# Fitting an antibody to the repressor ArsR

The antibody Fv studied here covers a helix, the loop after it and neighbouring surface on ArsR, a DNA-binding transcriptional repressor from Enterobacterales. The patch mixes hydrophobic and charged side chains.

Target sequence: MNENEIFKALADPTRRAIFEKLAIGSMNASALREGMQISQSAMSQHLAVLRHAGLVCEERQGVSSITKSIPRVWR

Starting binder: VH: EVQLVQSGAEVKKPGASVKVSCKASGFTFTSYFFHWVRQRPGQGLEWIGWINADDGNTMFDPKFQGKARITVDASISTAYLELSRLRSDDTAVYYCSRNTLDYWGQGTLVTVSS VL: AVVMTQTPLSLPVTLGQPASISCKSSQSVPKIYGILLLNWFQQRPGQSPKRLIYLLSNRDSGVPDRFSGSGSGTDFTLKISRVEAEDLGVYYCWQVHDNIGTFGQGTKLEIK

All structures and binding outcomes here are computed predictions, not measurements. Binder residues are marked heavy or light, and unmarked residues belong to the target. Numbering runs sequentially along each chain. Each variant is made from, and compared with, the incumbent, the best design so far.

## The heavy-chain loops

Problem: With heavy D54Y, is the binder predicted to become less sticky?

Solution: No, it is predicted to be far stickier and becomes the incumbent. In CDR-H2, the aspartate rests against A31 alone, whereas tyrosine also reaches N28. Its broad ring probably covers this surface better. Light N58 also gains a hydrogen bond to R16.

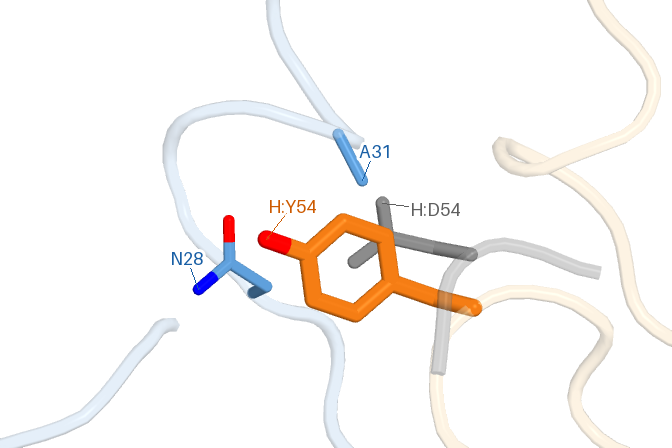
Heavy D54Y beside N28 and A31, with the old side chain gray, the new one orange and target residues blue. These views use one predicted model apiece and draw its polar contacts as dashes; the description keeps to bonds found in a majority of the models.

Problem: How does heavy S31M/light K31Q/light Y54N bind compared with the incumbent?

Solution: Predicted binding is far weaker, with no reliable pose. In the incumbent, heavy S31 hydrogen-bonds with K21 and A31, light K31 sits near the like-charged R75, and light Y54 lies against R16 and E20, hydrogen-bonding to R16. Crowding the serine's site or removing the tyrosine ring could be responsible.

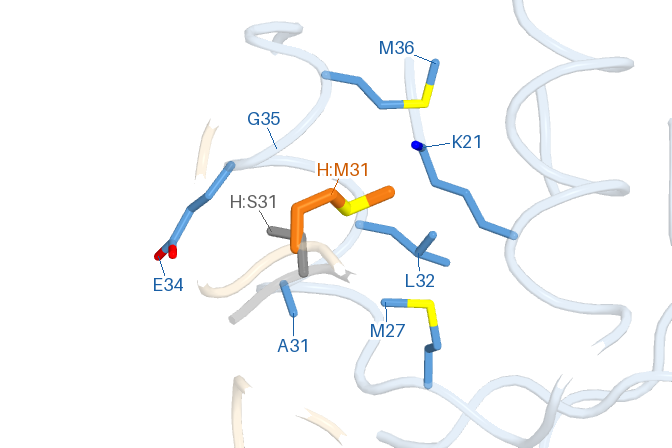
Heavy S31M near K21, A31 and G35.

Problem: Does heavy F33P/heavy Y54F/light N99D weaken or strengthen the grip?

Solution: It weakens the predicted grip. Heavy F33 in CDR-H1 covers I24, G25 and M27, while proline makes no lasting contact. Light position 99 loses its hydrogen bond to the I24 backbone. Heavy F54 keeps the tyrosine's contacts, so the other substitutions are likelier causes.

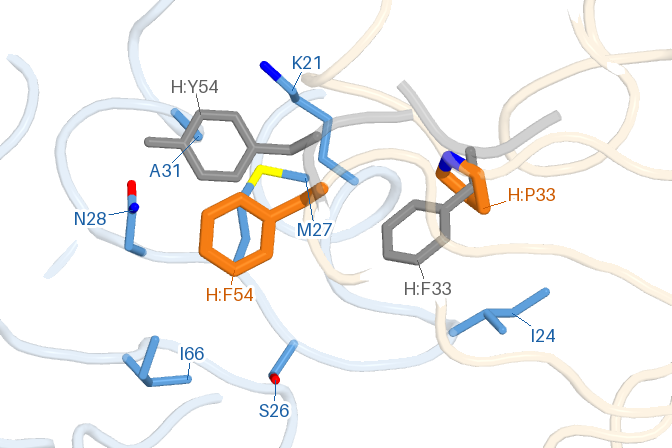
Heavy Y54F and F33P with I24, M27, N28 and A31.

Problem: Does heavy S31D/heavy F33M/light L55D make the binder less sticky?

Solution: Yes, far less in the prediction, which finds no convincing placement. The variant replaces a hydrogen-bonding serine, the ring over I24, and a leucine touching R16, F19 and E20. Light D55 might repel E20, but its effect is not isolated.

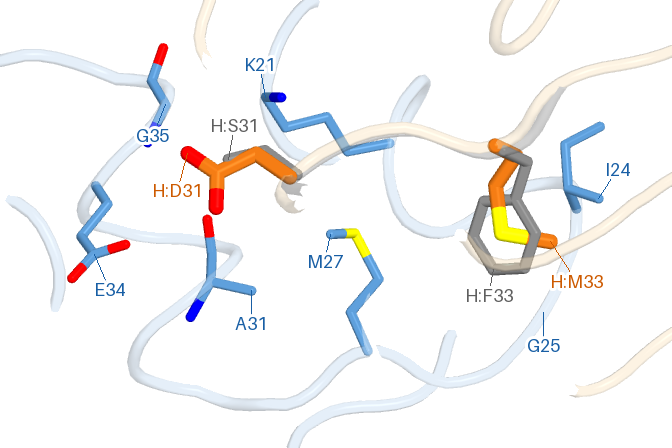
Heavy F33M and S31D laid onto the incumbent's pose, near K21, I24, M27 and A31.

## Around the end of the target helix

Problem: Describe how heavy N57R/heavy N99D/light V96G binds relative to the incumbent.

Solution: It is predicted to bind more tightly, and all three substitutions carry forward. Heavy N99 in CDR-H3 only grazes the target, whereas aspartate forms a salt bridge with K21. Heavy R57 hydrogen-bonds to the S26 backbone, where asparagine has no stable contact.

Light position 96 still just brushes A23 and I24, but light D98 and N99 now pair with them backbone to backbone. Glycine may give CDR-L3 room to settle, although the credit cannot be divided.

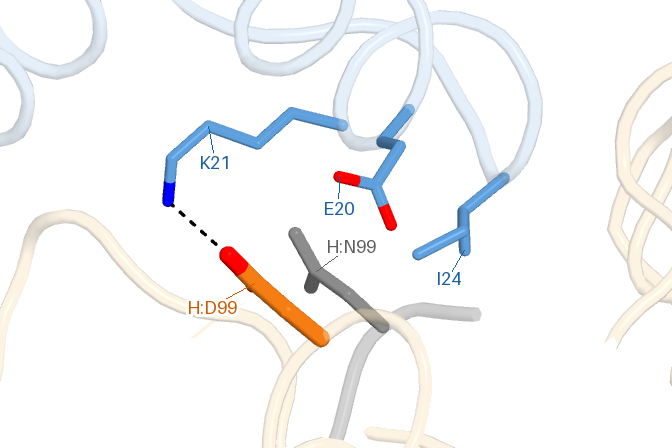
Heavy N99D beside E20, K21 and I24.

Problem: Does heavy F33T loosen or tighten the grip?

Solution: It loosens the modelled grip. Threonine keeps I24 but gives up G25 and M27, and the CDR-L3 backbone bonds disappear. A small side chain apparently cannot span this turn as the ring does.

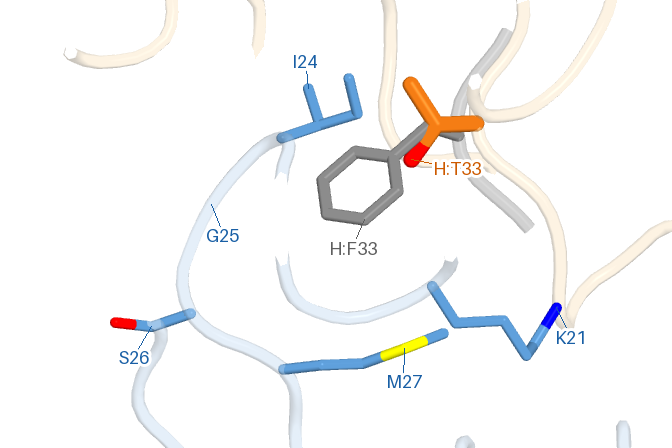
Heavy F33T with I24, G25 and M27.

Problem: With light D98L, does the binder become less sticky?

Solution: Yes, it is predicted to. Leucine touches K68, but the backbone bond to A23 goes, as does the one between light N99 and I24. Since these involve main-chain atoms, aspartate may help by supporting the loop's shape.

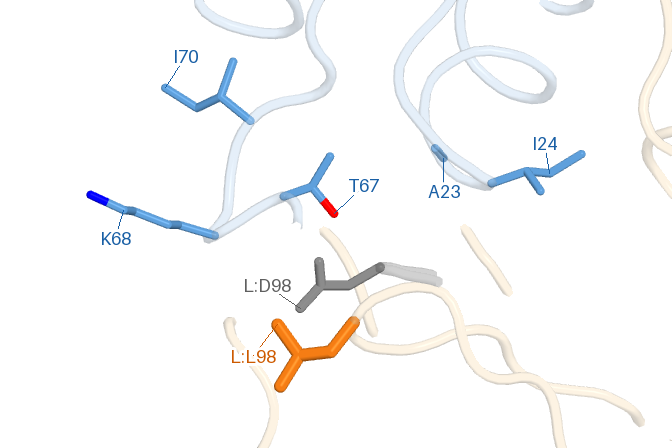
Light D98L with A23, I24 and K68.

Problem: How does heavy F33S/light N99Q compare with the incumbent?

Solution: Its computed binding is far weaker. Serine retains only I24 of the ring's partners, glutamine merely skims A23, and both CDR-L3 backbone bonds vanish. Disturbing both chains around I24 may explain the large loss.

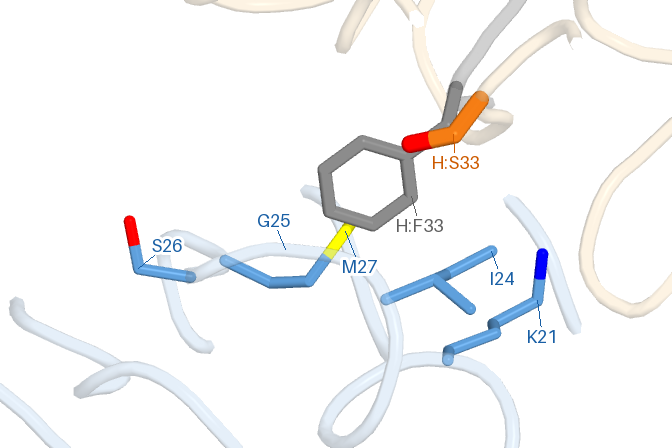
Heavy F33S with I24, G25 and M27.

## The light chain and CDR-H2

Problem: Does light K31D/light L55R weaken or strengthen the grip?

Solution: It strengthens the predicted grip, and both substitutions are kept. In CDR-L2, leucine lies against R16, F19 and E20. Arginine forms a salt bridge with E20, which seems to outweigh the nearby positive charge of R16. Light position 31 makes no consistent contact either way.

The pose shifts, bringing heavy N52 onto M27 and N28, while heavy R57 and T100 lose their hydrogen bonds to S26 and E20.

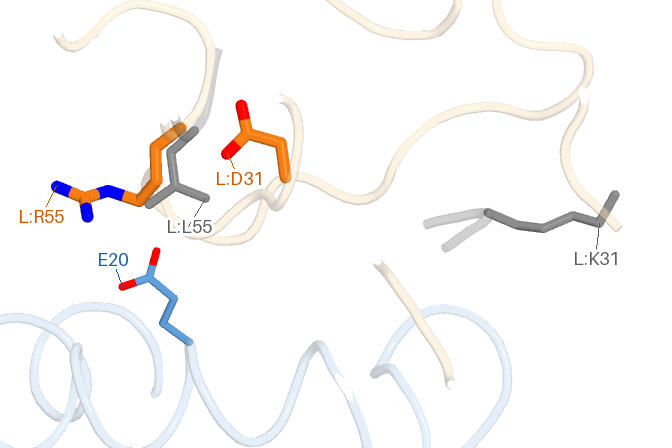
Light L55R and K31D with E20, the old binder laid onto the new pose.

Problem: Is the binder less sticky with light L37V/light G96E?

Solution: Yes, it is predicted to be far less sticky, with no dependable pose. Light L37 in CDR-L1 normally nestles against E20, A23 and I24. Valine may fall short, and glutamate may force bulk and charge into the glycine's place beside A23 and I24.

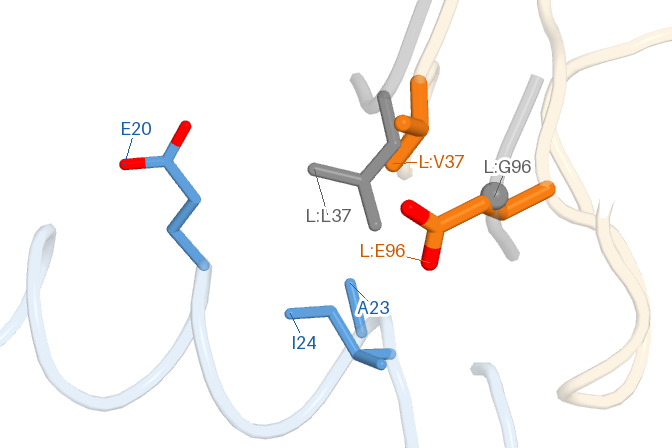
Light L37V and G96E laid onto the incumbent's pose, beside E20, A23 and I24.

Problem: Describe the binding of heavy N52E/heavy R57Y/light G96Q against that of the incumbent.

Solution: It is predicted to be far weaker. Heavy E52 lacks the asparagine's hydrogen bonds to S26 and N28, and heavy Y57 loses the arginine's contact with W74. Light Q96 meets I24 more fully than glycine does, but the losses in CDR-H2 may dominate.

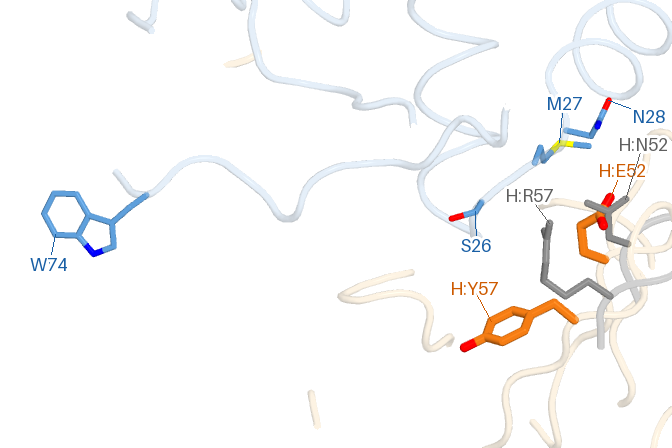
Heavy N52E and R57Y with S26, M27, N28 and W74.

Problem: What does heavy R57N/light R55L do to the grip?

Solution: It weakens the computed grip. Restoring these starting residues removes the W74 contact and the E20 salt bridge. The pose shifts and leucine again lies against R16, F19 and E20, while heavy N52 leaves M27 and N28.

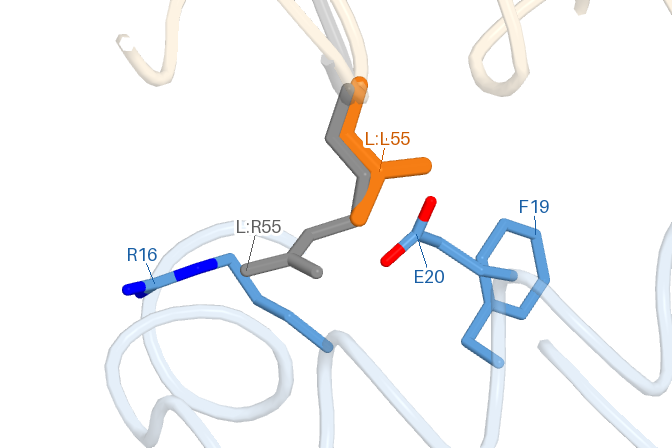
Light R55L with R16, F19 and E20, the old binder laid onto the new pose.

Problem: Does light R55L alone make the binder less sticky?

Solution: Yes, predicted stickiness falls. Leucine regains F19, but the salt bridge goes, along with the contacts of heavy N52 with M27 and N28. Light D31 remains, so the arginine contributes in its own right, probably by pairing with E20.

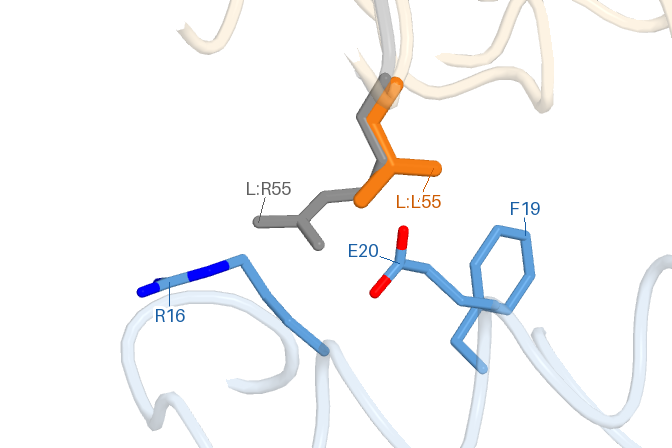
Light R55L alone beside R16, F19 and E20, the old binder laid onto the new pose.

Problem: How does heavy Y54N/light L38F/light R55L bind by comparison?

Solution: Modelled binding is weaker. Heavy Y54 covers N28, S30 and A31, whereas asparagine reaches only A31. Light position 38 has no regular contact before or after. Light R55L again removes the salt bridge and is unfavourable by itself, so the cost of the others is unclear.

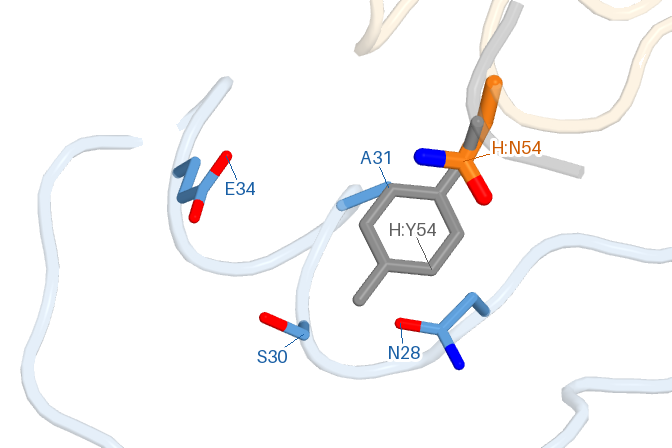
Heavy Y54N with N28, S30 and A31.

## The target loop and the following helix

Problem: Does heavy F33L/heavy Y54R/heavy D55W weaken or strengthen the grip?

Solution: It greatly weakens the predicted grip. Leucine keeps the phenylalanine's contacts except K21, and tryptophan trades the aspartate's hydrogen bond to N28 for contact with S26. Arginine still touches N28 and A31, adding a hydrogen bond to S30 and a salt bridge with E34. A new salt bridge does not guarantee a better variant.

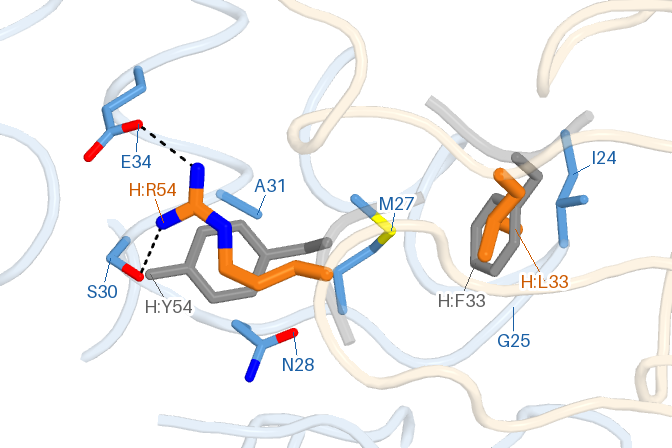
Heavy F33L and Y54R with I24, M27, N28, S30 and E34.

Problem: With heavy T28N, is the binder less sticky?

Solution: No, it is predicted to be about equally sticky, and the incumbent stays. Threonine grazes E34, and asparagine grazes E34 and G35. Exchanging small polar residues at this CDR-H1 rim seems to matter little.

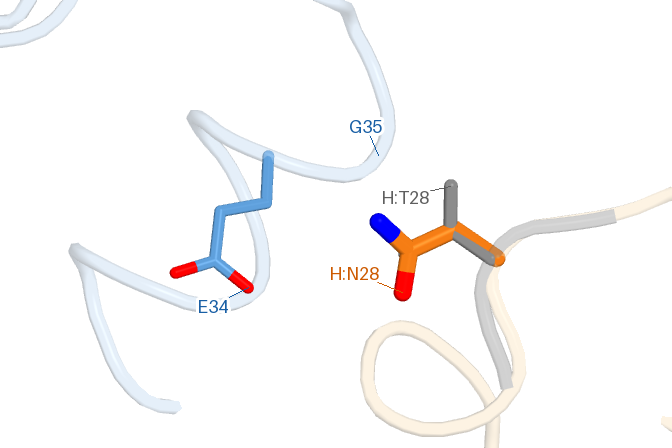
Heavy T28N near E34 and G35.

Problem: Describe how heavy N52D binds compared with the incumbent.

Solution: It is expected to bind more weakly. Asparagine rests on M27 and hydrogen-bonds to N28 and the S26 backbone, while aspartate only brushes S26 and M27. The two are similar in size, so the lost hydrogen-bond donor or the added charge is the likely cause.

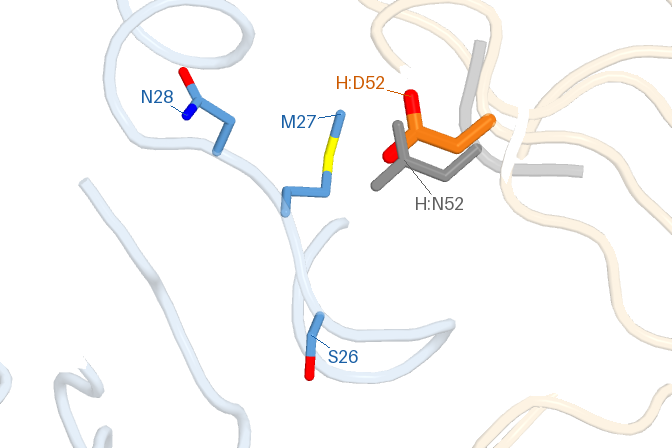
Heavy N52D with S26, M27 and N28.

## The whole interface

The best design carries heavy D54Y/N57R/N99D and light K31D/L55R/V96G. It is predicted to bind far better than the start, with a confidently modelled interface.

Final binder: VH: EVQLVQSGAEVKKPGASVKVSCKASGFTFTSYFFHWVRQRPGQGLEWIGWINAYDGRTMFDPKFQGKARITVDASISTAYLELSRLRSDDTAVYYCSRDTLDYWGQGTLVTVSS VL: AVVMTQTPLSLPVTLGQPASISCKSSQSVPDIYGILLLNWFQQRPGQSPKRLIYRLSNRDSGVPDRFSGSGSGTDFTLKISRVEAEDLGVYYCWQGHDNIGTFGQGTKLEIK

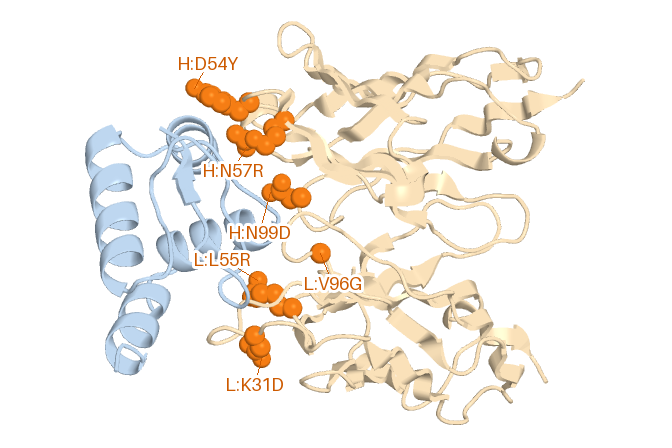
The final complex, with the target pale blue, the binder pale orange and side chains that differ from the start as orange spheres.

The predictions favour a hydrophobic centre around I24, formed by an aromatic ring at heavy 33 together with heavy W50 and light L37. They also favour complementary charges along the helix: arginine at light 55 for E20 and, though tested only in combination, aspartate at heavy 99 for K21. From S26 to A31, they prefer a neutral amide at heavy 52 and tyrosine at heavy 54, with heavy D55 hydrogen-bonding alongside. In CDR-L3, light D98 and N99 pair with the backbone of A23 and I24, possibly helped by glycine at light 96.

The predictions argue against shrinking heavy 33, making heavy 52 acidic, or placing leucine at light 55 or 98. Bulky residues at light 96 also look risky, though that evidence comes only from combined substitutions.